The target is a bacterial carboxypeptidase regulatory-like domain-containing protein: MAESVCVVVHFLDGSLLKGTTRDFRPNCSSFHLIPADGTSPVEVLCRHLKAIFFVKDLAGKRQRRDIRGFLAAPGKTEQGLKISVLFKDGEFLCGHSLTYAADREGFFMFPADPGSNNIRIYVNKSAAVEIKAGPGADVLARQMLRKRTA

The starting design is a helical minibinder of 73 residues: NLKKEAKKILKNAKSKKALLKAFEKIFKILEKKGISKALLKKFKQAKKVMKKMSFKHAYQQMKDYIDMLLDDQ

The site combines a hydrophobic strand surface (target V5, F54, F108, F110 and I119) with the charged R120, the N-terminus and nearby loops. The binder's fourth helix lies across it: binder H57 rests on target V5, F54 and I119, binder D64 forms a salt bridge with target R120, and binder M68 fits against target P26, T99 and F108. The third helix meets target Q79 and L98. All structures and outcomes here are computed predictions, not laboratory measurements. Each variant makes its replacements in the binder of the running best, initially the starting design.

## Variant 1

K63N and M68E are evaluated together, and the result is predicted to bind far more loosely than the running best. Binder K63 only grazes target A2, whereas M68 packs against target P26, T99 and F108. The variant has no reliable pose. Placing a carboxylate on that largely nonpolar patch is a plausible cause, though it is not tested alone.

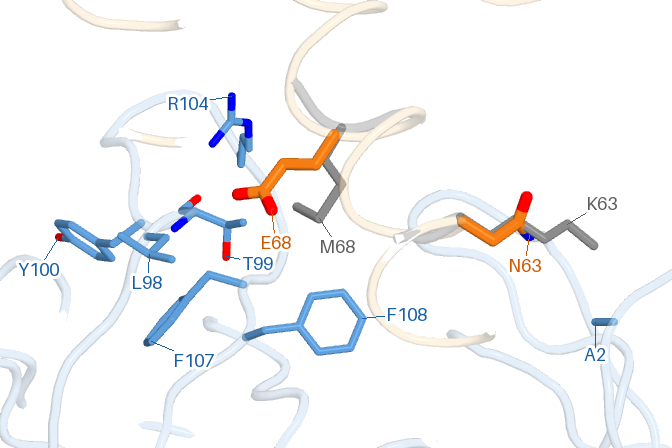
M68E and K63N superimposed near target A2, T99, R104 and F108, with old side chains gray, new ones orange and target residues blue. The close-ups each come from a single predicted structure, whose polar contacts are dashed; the text counts only contacts that most of the models share.

## Variant 2

With K42F and M53Q, predicted binding falls steeply, and the binder cannot be placed with confidence. Binder K42 scarcely reaches target L98, but M53, in the loop before helix 4, packs on target I119. A polar glutamine may cover that isoleucine less well than methionine does.

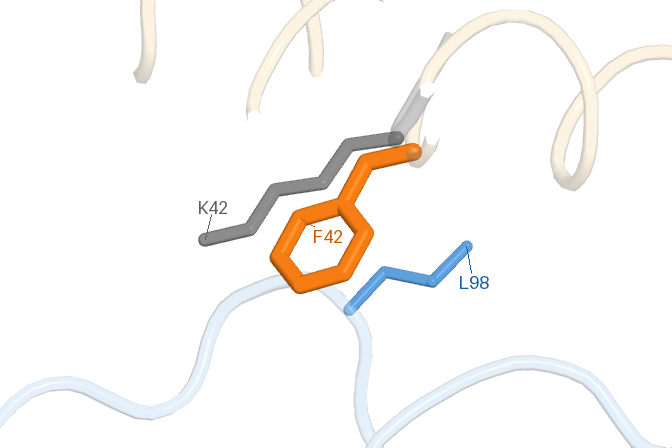
K42F superimposed beside target L98.

## Variant 3

The K52Y, Y65F variant's predicted affinity sinks far below the running best. Binder K52 brushes target T77, and Y65 lies on target L98 and T99. Phenylalanine keeps the ring and loses only the hydroxyl, yet no dependable pose emerges. The contacts do not explain so large an effect.

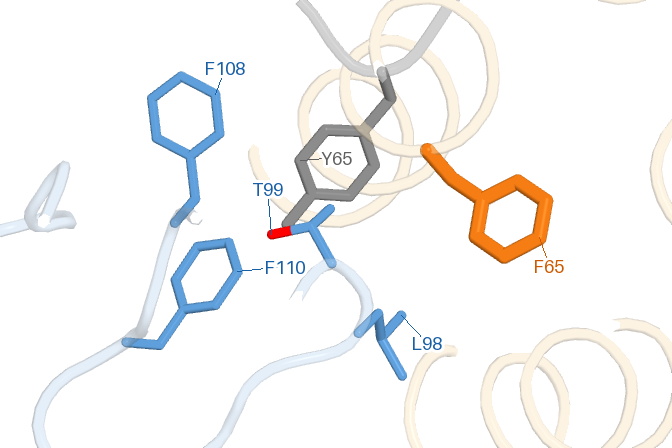
Y65F beside target L98, T99, F108 and F110.

## Variant 4

If Q60F and Q61T are made, binding is predicted to be better. Binder Q60 hydrogen-bonds to the backbone of target F24; F60 instead spreads its ring over target A2, E3, S4, V5 and R22. Binder Q61 packs on target F110 and R120, while the shorter T61 keeps to R120 and adds a hydrogen bond.

Broader packing and the new bond together seem to outweigh the losses, which include the salt bridge from binder D67 to target R25. Both replacements enter the running best.

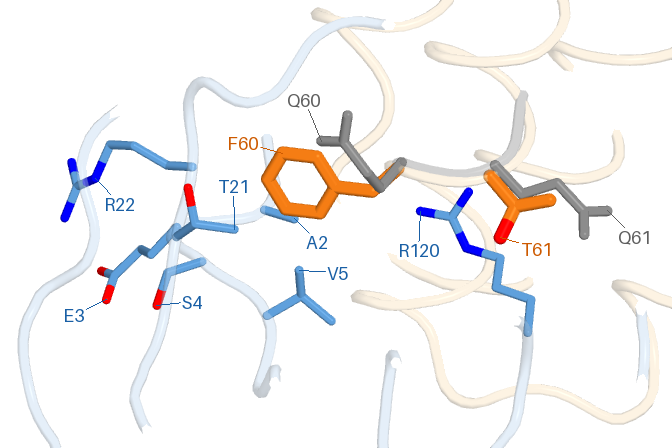
Q60F and Q61T among target A2, E3, S4, V5, R22 and R120.

## Variant 5

The next pair, T61F and D67Y, gives a far looser predicted binder. Binder F61 packs on target F110 and R120 but has no hydroxyl to keep threonine's hydrogen bond. Binder Y67 gives up aspartate's contact with target P26 and merely skims R25. Binder Y65 and L69 also lose packing, suggesting that the added bulk unseats this end of the helix.

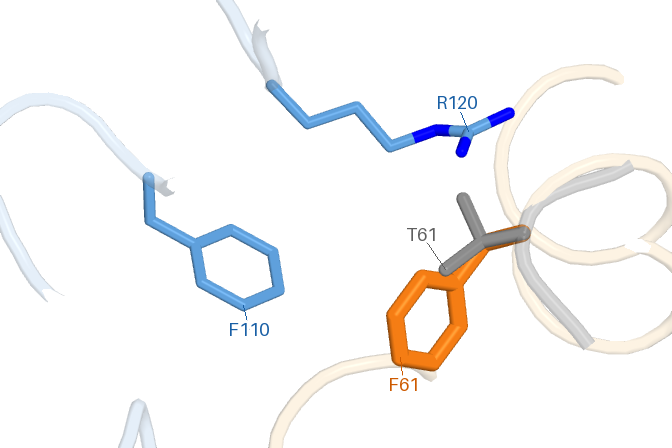
T61F beside target F110 and R120.

## Variant 6

With K14L and Q45N, predicted binding goes down. Binder residue 14 hardly touches target M1 in either form, and N45, though shorter than glutamine, still packs on target E78 and L98. The contacts offer no clear reason for the decline.

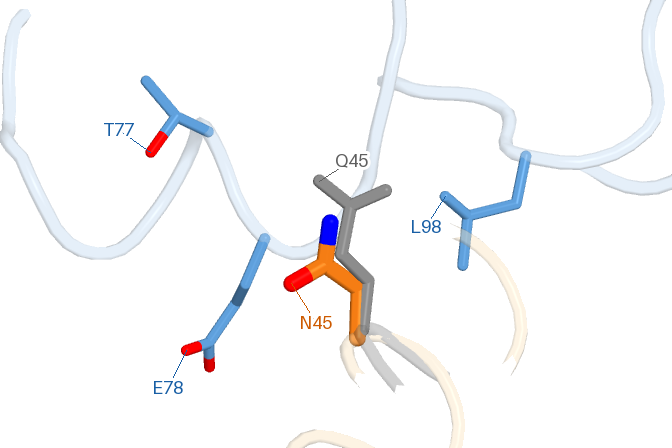
Q45N beside target T77, E78 and L98.

## Variant 7

The F60R, D64N variant's computed affinity drops well below the running best. Arginine removes the binder's ring from the target's N-terminal segment, and asparagine removes the charge paired with target R120. The binder adopts a different pose, with R60 hydrogen-bonded to the backbone of target G14 and N64 to that of target D89. Either lost anchor could account for the move.

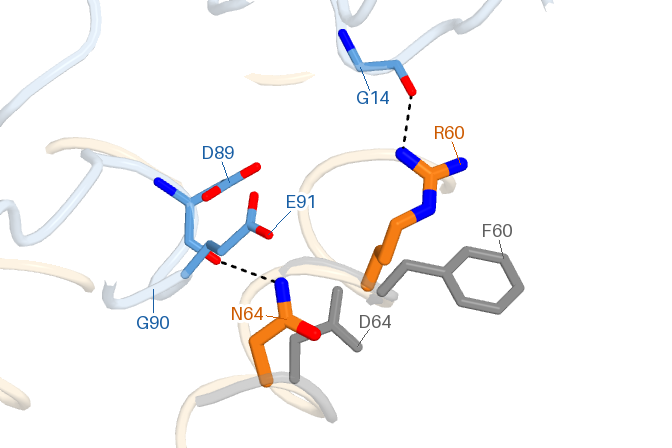
F60R and D64N near target G14, D89, G90 and E91, with the two binders superimposed.

## Variant 8

If H57V and D64E are made, binding is expected to be much poorer, and no trustworthy pose is found. Valine cannot reproduce binder H57's side-chain hydrogen bond to the backbone of target V55. Glutamate keeps the charge of binder D64, but its extra methylene may fit badly among target P26, F108 and R120. The two effects cannot be separated.

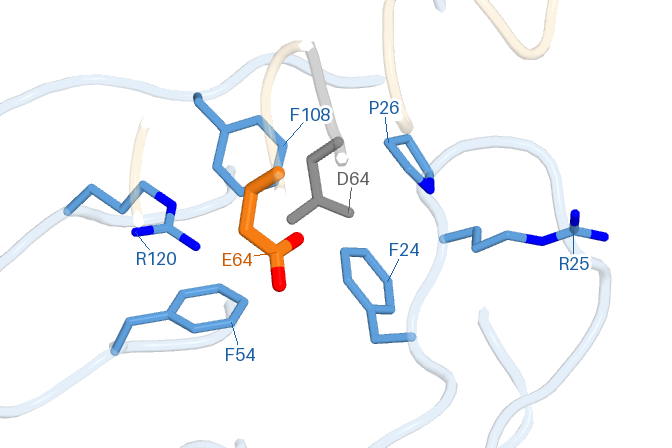
D64E among target F24, P26, F108 and R120.

## Variant 9

K56R with Y65K yields a much weaker predicted binder, without a settled pose. Binder K56 lies at the fringe, near target A2 and S4, and arginine preserves its charge. The likelier cause is the loss of binder Y65, whose ring covers target L98, T99 and F108, a surface with no acidic partner for lysine.

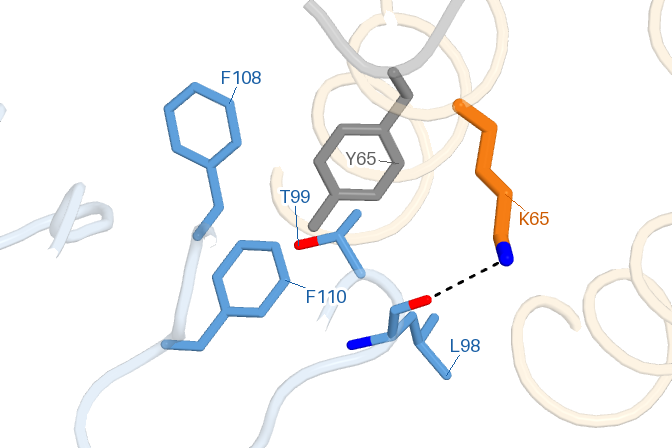
Y65K beside target L98, T99, F108 and F110.

## Variant 10

With A46L and Y65H, predicted binding goes up. Binder A46 barely reaches target L98, and the longer leucine packs against it. Binder H65 keeps tyrosine's contacts with target L98, T99 and F108 and adds F110, which binder T61 now touches too. A compact ring beside a larger aliphatic neighbor appears to fit this patch well. The pair is carried into the running best.

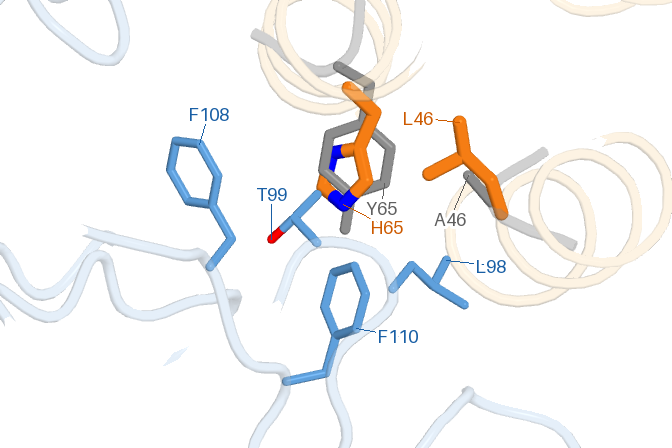
Y65H and A46L against target L98, T99, F108 and F110.

## Variant 11

The K56A, D67E variant's predicted affinity rises above the running best. In that design binder K56 forms a salt bridge with target E3, which alanine gives up. Binder E67 reaches farther than aspartate, turning a glancing contact with target P26 into packing. Elsewhere, binder A13 gains a backbone hydrogen bond with target M1, and binder Q45 and K48 regain target Q79.

The binder may simply sit better overall, and neither replacement can be credited alone. Both are retained.

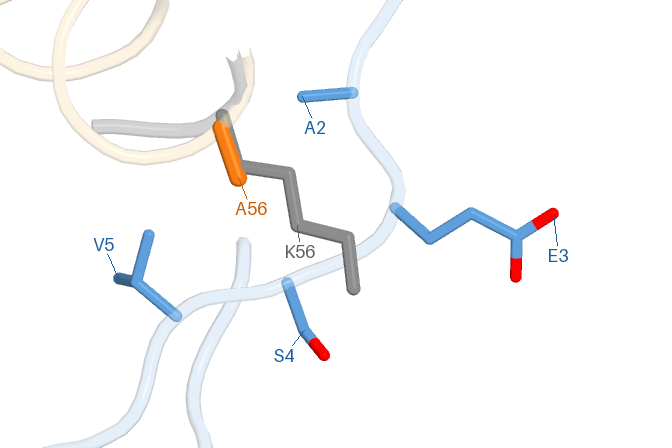
K56A beside target A2, E3, S4 and V5.

## Variant 12

If K11I and M68S are made, predicted binding is far poorer, with no credible pose. Binder K11 makes only slight contact with target M1. Serine is too short to fill binder M68's place among target P26, T99 and F108, which again suggests a need for a long nonpolar side chain.

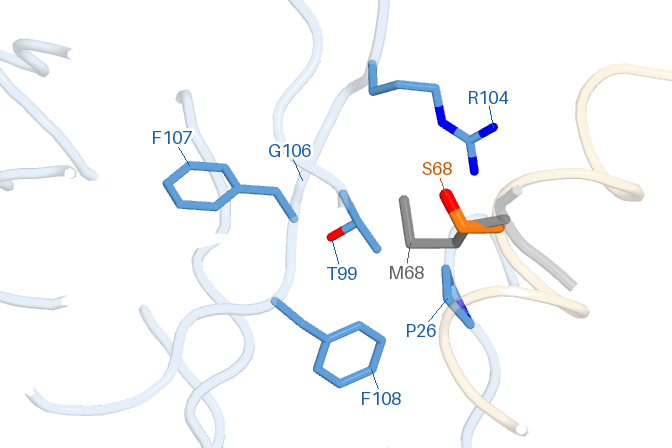
M68S near target P26, T99, R104 and F108.

## Variant 13

Q45I and H57D produce a binder predicted to be about as tight as the running best. Binder I45 keeps glutamine's contacts with target Q79 and L98 and adds E78. Binder D57 retains target I119 but loses V5, F54 and the hydrogen bond to V55. Histidine is therefore replaceable in this setting, although gains elsewhere may mask a cost. Neither replacement is kept.

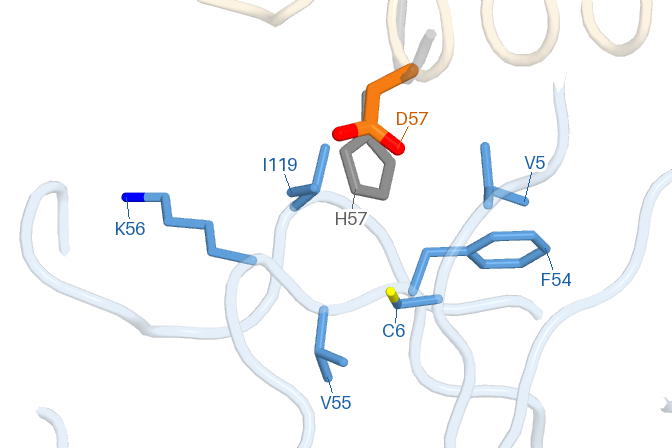
H57D among target V5, F54, V55 and I119.

## Variant 14

With H57D and H65L, predicted binding falls sharply. The pose shifts, and binder D57 leaves histidine's site for target F110. Binder L65 holds only target T99, losing L98, F108 and F110. Since H57D is tolerated alongside Q45I, the loss of the ring at binder position 65 is the stronger suspect.

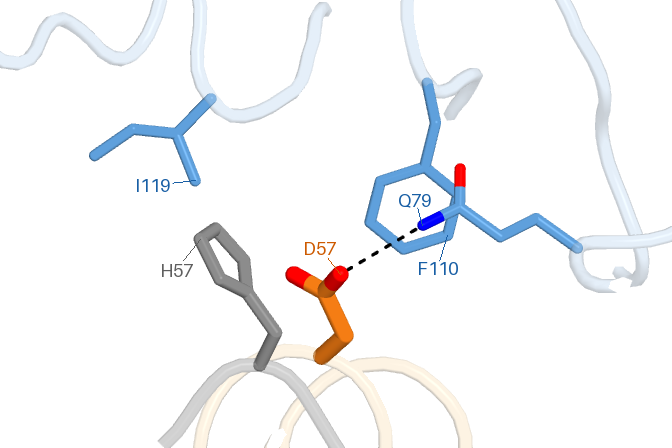
H57D near target Q79, F110 and I119, with the two binders superimposed.

## Variant 15

The K48Q, A56W variant's modelled affinity lies far below the running best. Binder K48 packs on target Q79, whereas Q48 finds no lasting partner. Binder A56 sits lightly by target A2, S4 and V5, but W56 packs on target E3 and I119 in a different pose. The indole may be too bulky for the original arrangement.

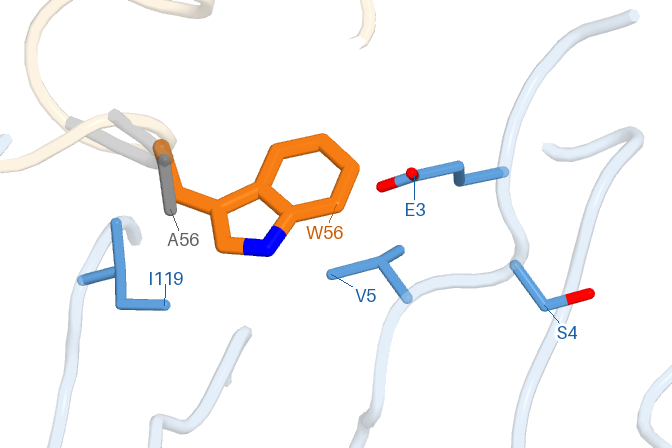
A56W near target E3, S4, V5 and I119, with the two binders superimposed.

## Variant 16

If V49T and D64N are made, binding is expected to be much weaker, and the pose becomes uncertain. Both replacements roughly preserve shape. Threonine introduces a hydroxyl where binder V49 meets target Q79 and F110, and asparagine cannot form binder D64's salt bridge with target R120. As in variant 7, the lost charge is a plausible contributor.

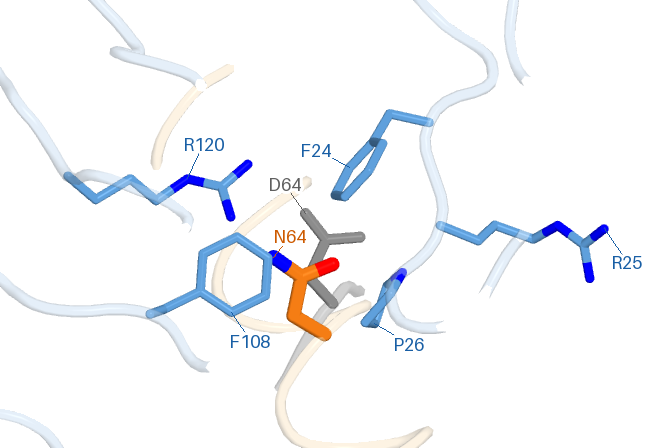
D64N superimposed near target P26, F108 and R120.

## Variant 17

K48M with Y59L gives a binder predicted to hold about as tightly as the running best. Binder M48 loses lysine's contact with target Q79 and just grazes E78. Binder L59 keeps tyrosine's contact with target M1 and trades A2 for E3, while binder Q45 gains a hydrogen bond to the backbone of target T77. These edges seem adaptable, and the running best stands.

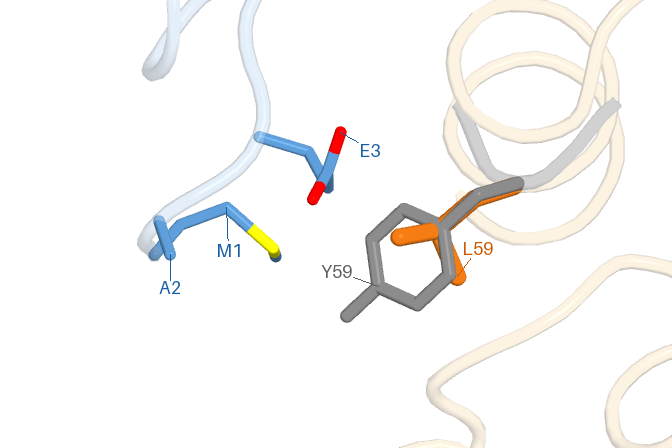
Y59L beside target M1, A2 and E3.

## Variant 18

With T61I and M68Q, predicted binding drops steeply, leaving no convincing pose. Isoleucine keeps binder T61's branching but lacks the hydroxyl that bonds to target R120. Glutamine approaches binder M68 in length but brings a polar amide to target P26 and F108. Either could be responsible.

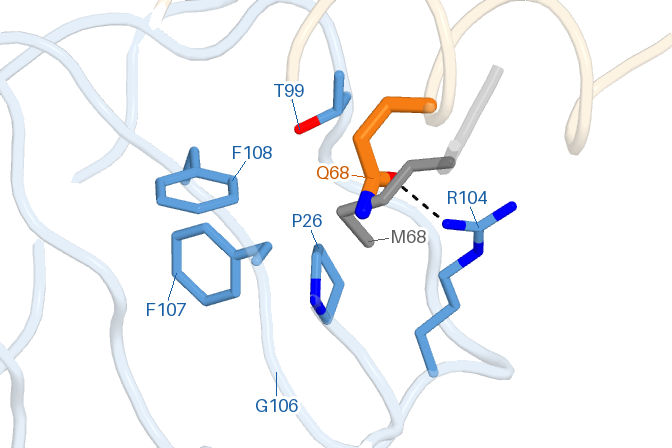
M68Q near target P26, T99, R104 and F108.

## Variant 19

The L46N, E67S variant's predicted affinity sinks far below the running best, and the binder has no well-defined placement. Asparagine puts an amide where binder L46 packs on target L98, and serine lacks the reach of binder E67 toward target P26. Weaker packing at both sides of the site may explain the result.

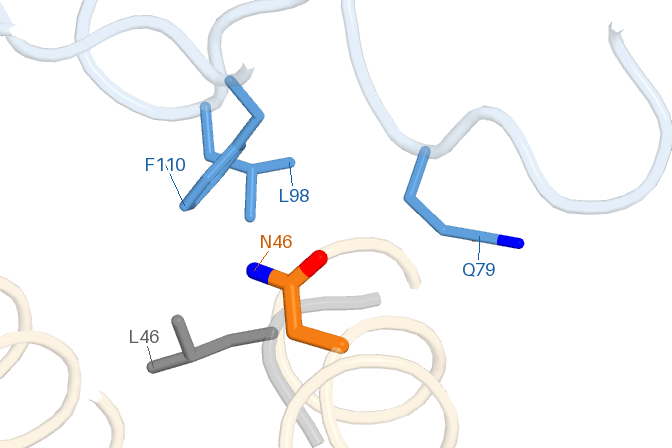
L46N superimposed near target Q79, L98 and F110.

## The final design

The best design overall is variant 11, which carries A46L, K56A, Q60F, Q61T, Y65H and D67E. Its interface is modelled with confidence, and it is predicted to bind far better than the starting design.

Its sequence is: NLKKEAKKILKNAKSKKALLKAFEKIFKILEKKGISKALLKKFKQLKKVMKKMSFAHAYFTMKDHIEMLLDDQ

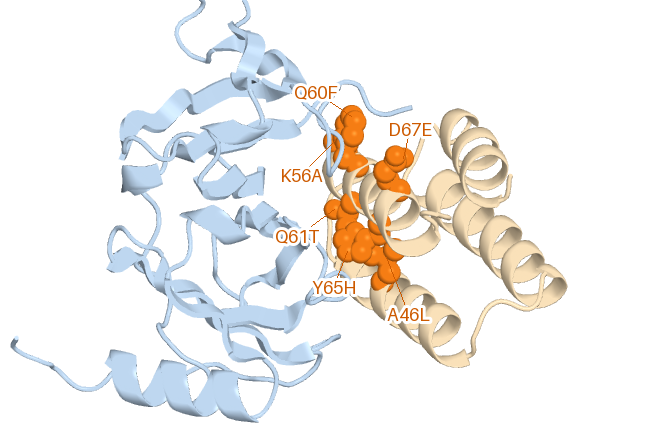
The whole final complex, with the target pale blue, the binder pale orange and side chains that differ from the start as orange spheres.

## What the target wants

The predictions favor an interface carried by the binder's fourth helix, although paired replacements make each preference an inference. Binder position 60 suits an aromatic ring over the target's N-terminal segment and R22. Target R120 is best met by a small hydrogen-bonding threonine at binder 61 and a short, charged aspartate at 64. Histidine at binder 65 covers target L98, T99, F108 and F110, and a long, nonpolar methionine at 68 lies against target P26, T99 and F108.

Around this core, the favored binder has leucine at 46 for target L98, nonpolar residues at 49 and 53 for target F110 and I119, a small residue at 56, and glutamate at 67 to reach target P26. Binder positions 45, 48, 57 and 59 allow some variation, depending on the accompanying replacement.

The predictions argue against polar residues at binder 46, 49, 53 and 68, very bulky ones at 56, arginine at 60, nonpolar ones at 61, and lysine, leucine or phenylalanine at 65. At binder 64, even the close relatives asparagine and glutamate appear only in variants predicted to bind far worse.